The target is a DUF6673 domain-containing protein from Eubacteriales, possibly a single domain of it.

Target sequence: MIEVVLQGQTLKANLLNPEVSKRYEDGFDKVVKTFNEAAKCERGSDGIRMQCQAVIDYVTDIFGEEQAKKVFGESTDLLECMDILEEMYDIYEKHVTPKVTEKKQELIDRFSK

Starting minibinder sequence: RRRRARRGSFRYRIGRRLAAMMLSAFRQRNPNASPRAVRLFEEIAERMAESGSRAHFRIALLLMNFDRPLDEDDLRAIKAELD

The two are predicted to dock like this:
Amino acid sequence: MIEVVLQGQTLKANLLNPEVSKRYEDGFDKVVKTFNEAAKCERGSDGIRMQCQAVIDYVTDIFGEEQAKKVFGESTDLLECMDILEEMYDIYEKHVTPKVTEKKQELIDRFSK
Amino acid sequence: RRRRARRGSFRYRIGRRLAAMMLSAFRQRNPNASPRAVRLFEEIAERMAESGSRAHFRIALLLMNFDRPLDEDDLRAIKAELD
Repeated sequence: MIEVVLQGQTLKANLLNPEVSKRYEDGFDKVVKTFNEAAKCERGSDGIRMQCQAVIDYVTDIFGEEQAKKVFGESTDLLECMDILEEMYDIYEKHVTPKVTEKKQELIDRFSK
Repeated sequence: RRRRARRGSFRYRIGRRLAAMMLSAFRQRNPNASPRAVRLFEEIAERMAESGSRAHFRIALLLMNFDRPLDEDDLRAIKAELD
């Protein structure tokens, strides 16, 4: 389990599990596609709803409904959802890569000449 | 040389998709853009696609949600923000 911070909330997911990692990458791509489709909506409120729901669904798919509720609260808006998507874009570099690098360095120190 | 996302990586794939979508949206919203404006926007989109940076991703999200045409002054300001 890897700890991640989204909008000040600490969440946990098994981000080094291959199926979770694939779901993260594929889900992110789907959200981006939905943002593009939302731009085509004639009614602006429909586009906002599509984008917000896509981000909510994405965070829910990775962290589960209980943890997602901590992030979004009782209601959200497009600007918050865009911030959250930006944070999701960075979670591997911010929270996963440092732990992997730490482990590699420990092994290098132990076995290097 | 400027650092860029590795080919085949998640960030590179997202960047290429964003660039394609941004260009499509720009042409739809700016049908009368000058050739210079089009070239400037293409440069912006390509640079953002290559970087893979979080800051550039944020700018891309904002541009996809922009509800008015972009003129050359807007594009110069955006290009300056990429630096």

All structures and effects on binding described here are predicted by computation, not measured.

The first variant, Ala25Phe, ranks worse than the starting design. Ala25, in the binder's first helix, has no stable contact with the target, and the model cannot place the mutant with confidence, so the contacts offer no explanation. The starting design remains the incumbent.

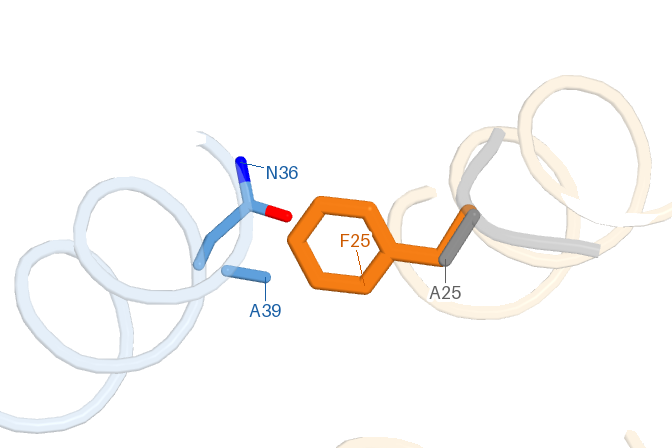
Ala25Phe, overlaid on the earlier design's pose near target Asn36 and Ala39, with the old side chain gray, the new one orange and target residues blue. Here and below, any dashes link polar atoms that lie close in one sampled model; a bond that most other predictions lack is treated as absent in the text.

Arg17Leu is expected to reduce affinity. In the first helix, Arg17 forms a salt bridge with target Asp29, although it also lies against the like-charged Lys33. Leucine cannot make that bridge, which may matter in this background, but the variant has no reliable pose to confirm it.

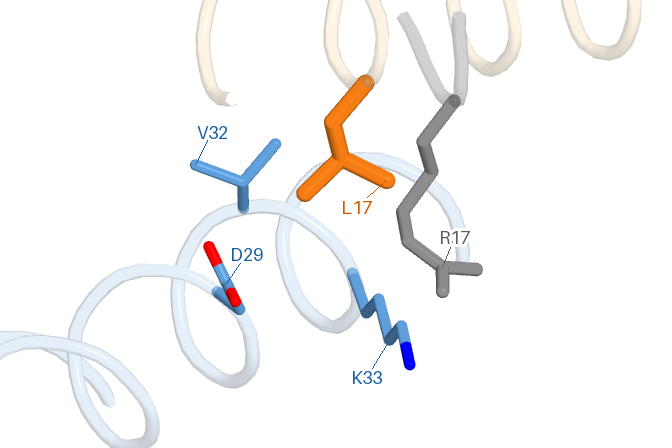
Arg17Leu with target Asp29, Val32 and Lys33.

Gly15Ala+Met21Glu+Gln28Phe is expected to enhance affinity and becomes the incumbent. All three mutations lie in the first helix. Glu21 keeps the methionine's contacts with target Val32 and Asn36, adds a hydrogen bond to Asn36 and reaches Lys33, whose charge complements it. Where neither Gly15 nor Gln28 had a lasting contact, Ala15 grazes target Tyr89 and the binder's Phe28 rests against target Lys40. Binder Ser24 and Arg29 also gain hydrogen bonds, to target Asn36 and the Ala39 backbone respectively. The helix appears more fully engaged, though no single mutation can be credited.

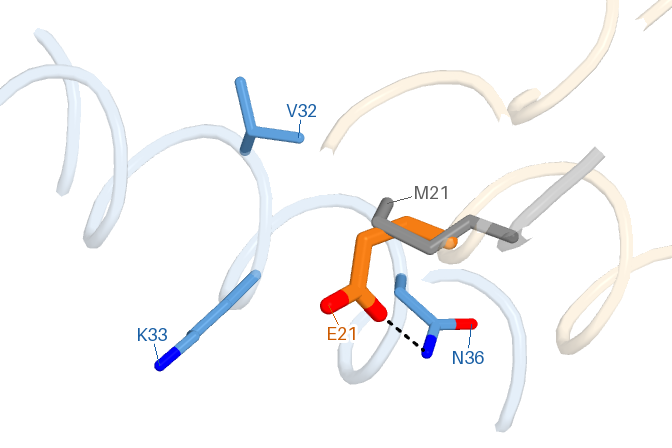
Met21Glu with target Val32, Lys33 and Asn36.

Arg11Tyr+Glu21Asp+Leu61Pro ranks far worse, and its placement is uncertain. The mutations remove Arg11's salt bridges to target Asp90 and Glu93, shorten the side chain that reaches target Asn36, and replace a third-helix leucine nestled against target Phe35, Met82 and Leu85. Proline may also distort that helix. Any of these could be responsible.

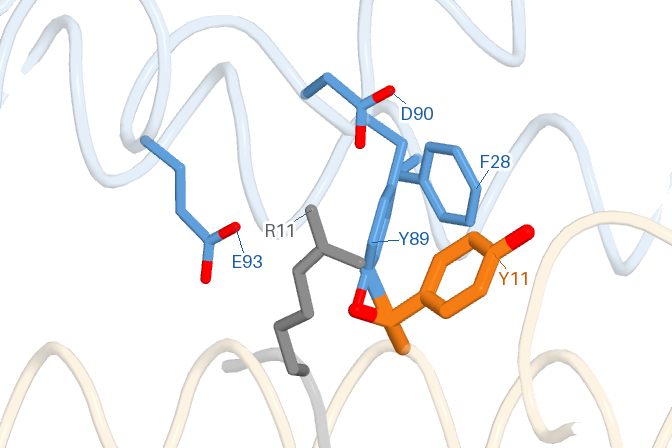
Arg11Tyr with target Phe28, Tyr89, Asp90 and Glu93.

By the model, Phe57Met+Arg58Gln is much less likely to bind. In the incumbent's third helix, Phe57 sits among target Phe28, Leu85, Glu86 and Tyr89, while Arg58 pairs with target Asp83 and Glu86. No dependable pose emerges, but giving up both an aromatic ring in a largely hydrophobic site and a positive charge beside acids is a plausible cause.

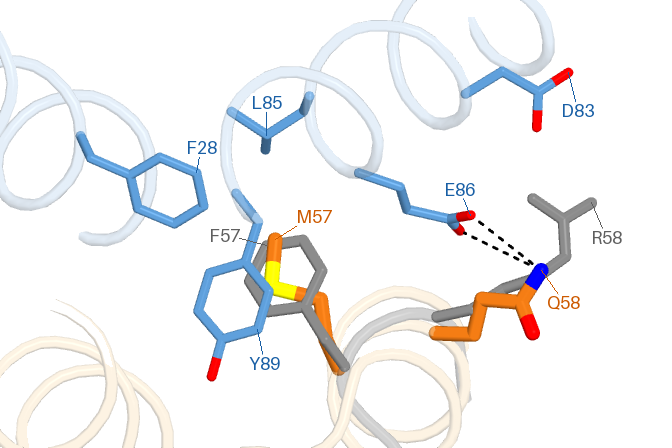
Phe57Met+Arg58Gln with target Phe28, Asp83, Leu85, Glu86 and Tyr89.

Leu18Phe+Arg54Tyr is expected to be a much weaker binder and cannot be positioned reliably. Leu18 normally touches target Val32, where a larger ring might crowd the interface. Arg54, in the third helix, forms salt bridges with target Glu86 and Asp90 that tyrosine cannot replace. The two effects are not separated.

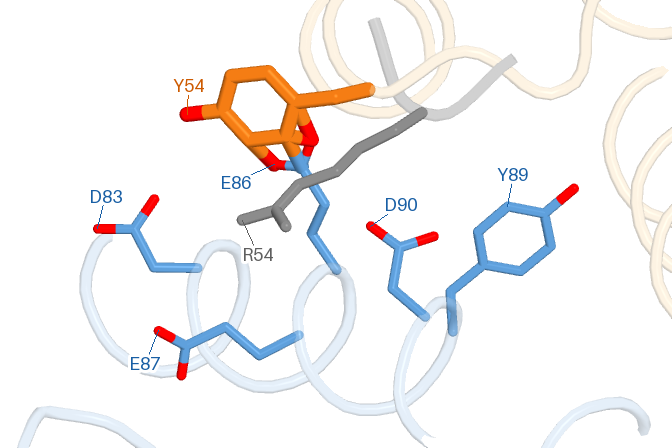
Arg54Tyr with target Asp83, Glu86, Glu87, Tyr89 and Asp90.

Phe10Val+Ala25Ile+Arg29Met ranks about level with the incumbent and is not carried forward. In the first helix, Val10 retains contact with target Tyr24 and Glu25 but no longer reaches target Phe28. Ile25 lies against target Asn36 and Ala39, replacing the alanine's backbone hydrogen bond to Asn36, and Met29 only brushes Ala39, without the arginine's hydrogen bond. Either these positions are tolerant or gains and losses cancel.

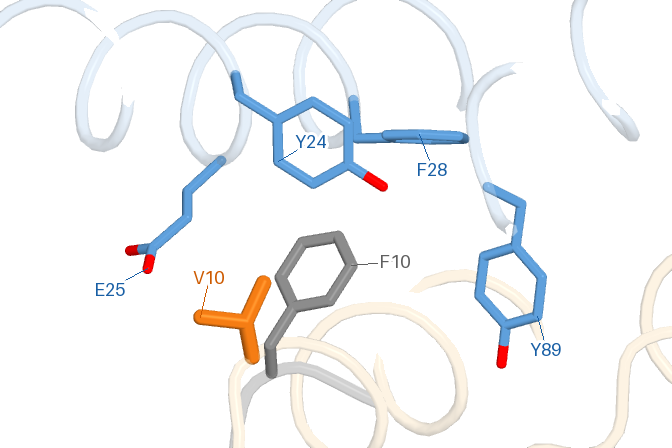
Phe10Val with target Tyr24, Glu25, Phe28 and Tyr89.

Phe57Gln+Arg58Met is expected to reduce affinity sharply, and the model settles on no trustworthy pose. A polar amide replaces the ring beside target Phe28, Leu85 and Tyr89, and an uncharged chain replaces the partner of target Asp83 and Glu86. As with the earlier mutations of this pair, the loss probably reflects a need for the ring, the charge or both.

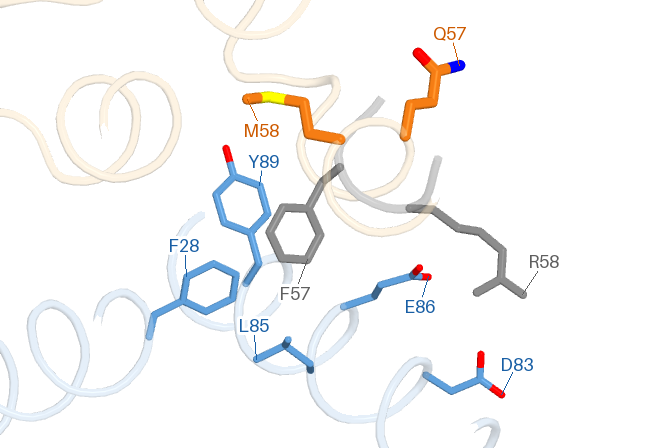
Phe57Gln+Arg58Met with target Phe28, Asp83, Leu85, Glu86 and Tyr89.

Ala25Phe, now made in the triple mutant, leaves predicted affinity essentially unchanged, and the incumbent stands. The ring meets target Ala39, but the backbone hydrogen bond to target Asn36 disappears, and binder Arg17 loses contact with target Val32 and Lys33. A mutation that was unfavorable in the starting design is thus tolerated here, without benefit.

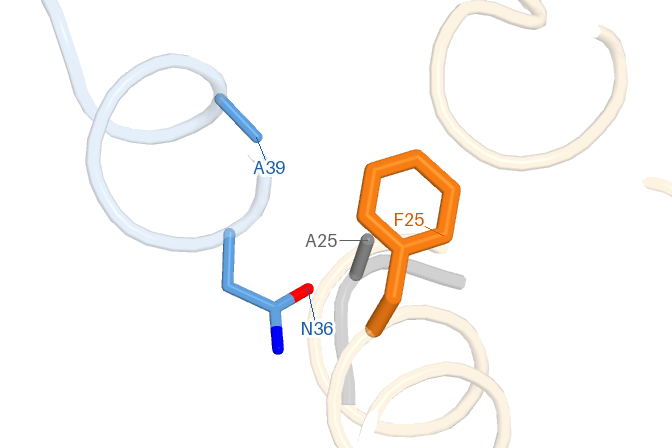
Ala25Phe with target Asn36 and Ala39.

Ser24Asp is expected to be a stronger binder and takes over as the incumbent. Ser24, in the first helix, hydrogen-bonds to target Asn36 and Lys40. Aspartate keeps the bond to Asn36, fits more closely against that residue and forms a salt bridge with Lys40. Since this is the only mutation, the gain belongs to it, and probably comes from giving the lysine an oppositely charged partner.

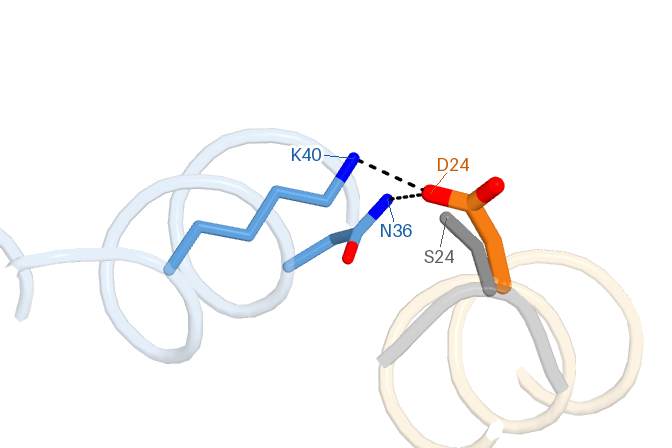
Ser24Asp with target Asn36 and Lys40.

Ala15Arg+Arg54Tyr ranks far below the new incumbent. Arg15 makes a hydrogen bond to target Tyr89, which alanine only skimmed, but the backbone of binder Gly52 loses its own bond to that tyrosine. Tyr54 still lies against target Glu86 and Asp90, without the salt bridges. Both variants carrying Arg54Tyr fare badly, suggesting that these acids need a cation, although neither isolates the mutation.

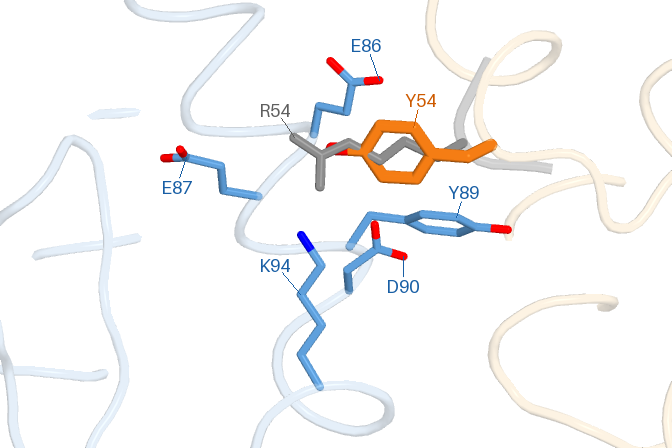
Arg54Tyr with target Glu86, Glu87, Tyr89, Asp90 and Lys94.

The model finds Arg11Glu+Asp24Tyr far less likely to bind and gives it no clear placement. Glutamate would bring a negative charge to target Asp90 and Glu93, where Arg11 makes salt bridges, and tyrosine would forfeit Asp24's pairing with target Lys40. Charge complementarity presumably suffers at both ends of the first helix's contact surface.

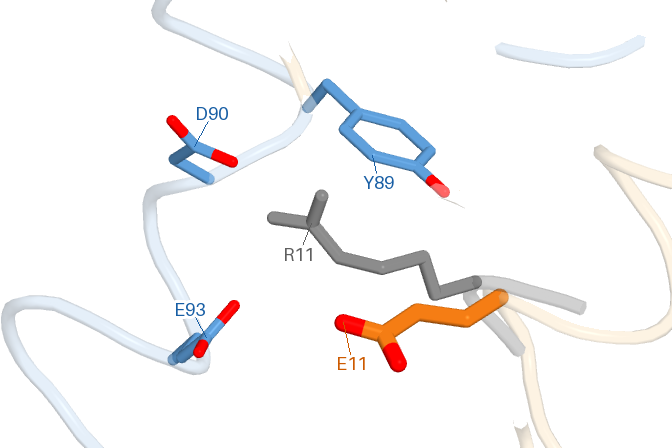
Arg11Glu with target Tyr89, Asp90 and Glu93.

Glu21Pro is expected to reduce affinity greatly. Proline still touches target Val32 and Asn36 but loses the hydrogen bond to Asn36 and the contact with Lys33, and binder Arg17 shifts from target Val32 and Lys33 toward Asp29. Beyond those losses, proline lacks the backbone amide hydrogen that a helix relies on, so it probably disturbs the first helix in the middle of the interface.

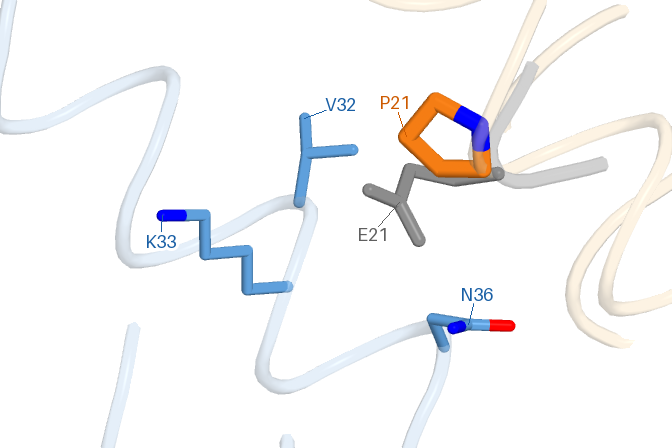
Glu21Pro with target Val32, Lys33 and Asn36.

Arg58Phe ranks far worse. The ring stays in contact with target Glu86, but the salt bridges to Asp83 and Glu86 are gone. This single mutation suggests that bulk cannot substitute for positive charge here, in agreement with the double mutants that placed glutamine or methionine at position 58.

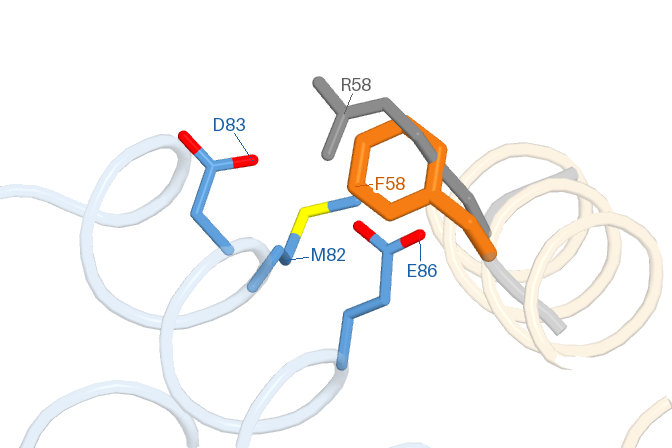
Arg58Phe with target Met82, Asp83 and Glu86.

Arg13Lys+Gly52Trp is expected to be a far weaker binder, with no well-defined pose. Arg13, in the first helix, forms a salt bridge with target Glu25, which lysine could in principle preserve. Gly52 lies in a loop and hydrogen-bonds through its backbone to target Tyr89. Fitting tryptophan into that close approach seems the likelier difficulty, but neither mutation is tested alone.

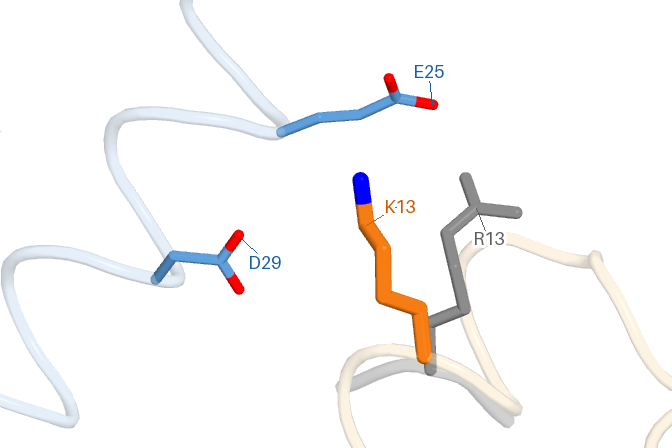
Arg13Lys with target Glu25 and Asp29.

Leu62Tyr makes no appreciable difference to predicted affinity and is not retained. Both side chains lean on target Met82 from the third helix, and the larger ring finds no new partner. The position appears to accept either kind of nonpolar surface.

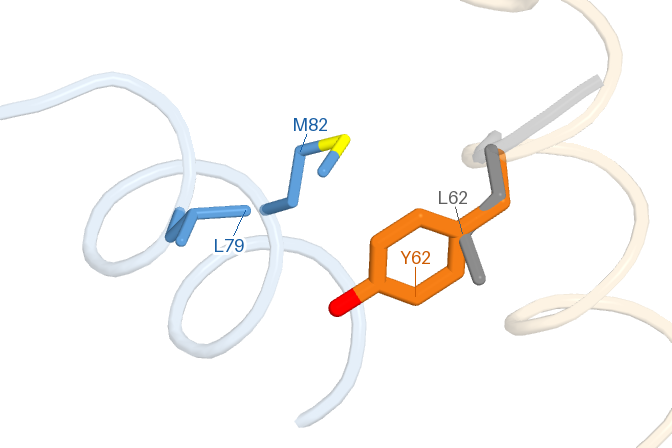
Leu62Tyr with target Leu79 and Met82.

Arg4Glu+Arg11Glu+Ala25Arg is much less likely to bind, by the model. Position 4, in a loop, stays clear of the target before and after, and Arg25 rests on target Ala39, which alanine hardly reached. Glu11 keeps the contact with target Tyr89 but exchanges the salt bridges to Asp90 and Glu93 for a like charge near Glu93. That repulsion is the most evident cause, though it is not isolated.

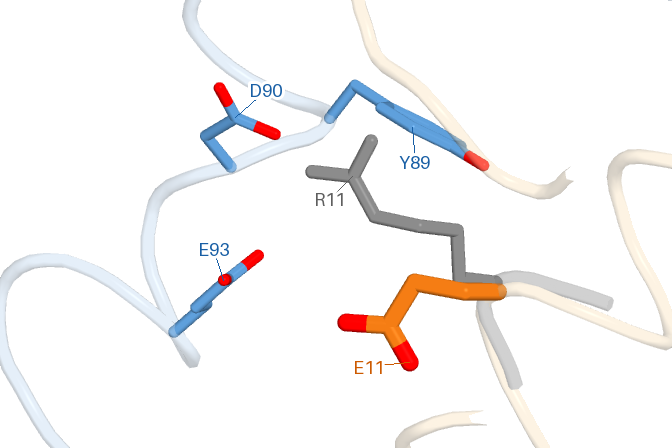
Arg11Glu with target Tyr89, Asp90 and Glu93.

Arg17Leu+Ala25Phe ranks much worse than the incumbent. Leu17 lies across target Asp29, Val32 and Lys33, removing the arginine's unfavorable charge beside Lys33, and Phe25 meets target Ala39. Farther along the helix, however, Arg11 loses its contact with target Tyr89 and its salt bridge to Asp90, and Phe10 leaves target Tyr24. The pair may shift the helix, since the local contacts do not explain so large a drop.

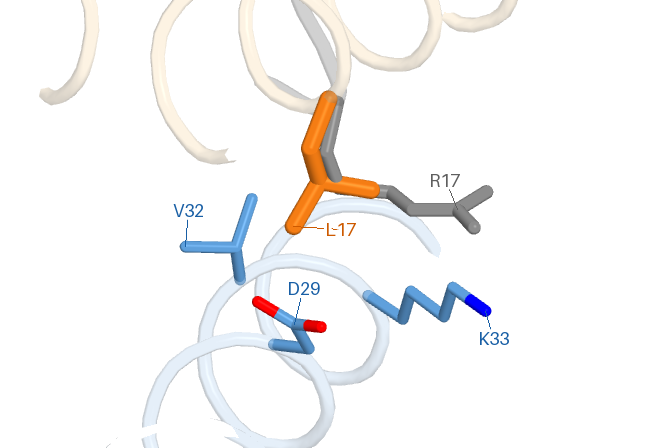
Arg17Leu with target Asp29, Val32 and Lys33.

Arg17Leu+Met64Phe is expected to enhance affinity and becomes the incumbent. Leu17 contacts target Asp29 and Val32, again without a positive charge near Lys33. In the third helix, Phe64 takes over the methionine's contacts with target Phe35 and Asn36, where a rigid aromatic ring may fit better. Binder Arg11 gains a backbone hydrogen bond with target Tyr89, while binder Arg29 loses its bond to target Ala39. Because Arg17Leu ranked worse in both earlier settings, Met64Phe may supply the gain, but it is never tested alone.

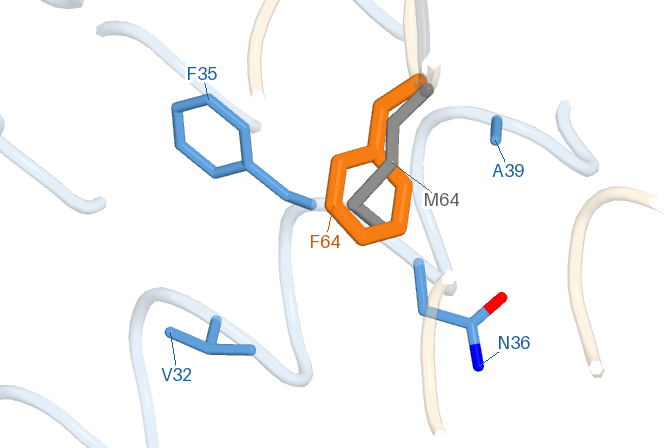
Met64Phe with target Val32, Phe35, Asn36 and Ala39.

This last variant, Gly15Ala+Arg17Leu+Met21Glu+Ser24Asp+Gln28Phe+Met64Phe relative to the start, is the best overall. It ranks far better than the starting design, and its interface is predicted with confidence.

Final sequence: RRRRARRGSFRYRIARLLAAEMLDAFRFRNPNASPRAVRLFEEIAERMAESGSRAHFRIALLLFNFDRPLDEDDLRAIKAELD

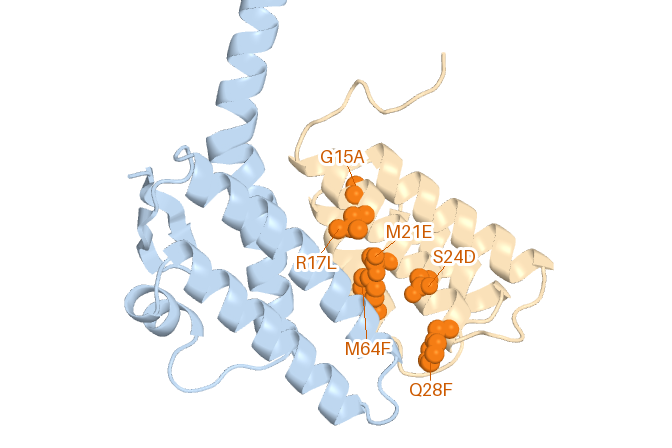
The final complex, with the target pale blue, the binder pale orange and the side chains that differ from the start shown as orange spheres.

For this target, the predictions favor two binder helices that cover a hydrophobic surface and match the charges around it. Binder Phe57 and Leu61 sit against the patch formed by target Phe28, Phe35, Met82, Leu85 and Tyr89, with Phe10, Ile14, Leu62 and Phe64 extending the coverage and Leu18 meeting target Val32. Arginines at binder positions 11, 54 and 58 face the acidic stretch of target Asp83, Glu86, Asp90 and Glu93. The evidence is most direct at position 58, but every variant that replaces any of them ranks far worse. Near target Lys33, Asn36 and Lys40, the preference is for acidic hydrogen-bond acceptors, most clearly Asp24, with Glu21 supported as part of a combination.

The predictions argue against neutralizing or reversing those arginines, putting proline in the interface helices and, less certainly, replacing the ring at position 57 or enlarging Gly52. Extra bulk at binder positions 25 and 62 brings no predicted benefit, and leucine at position 17 is favored only in the company of Phe64.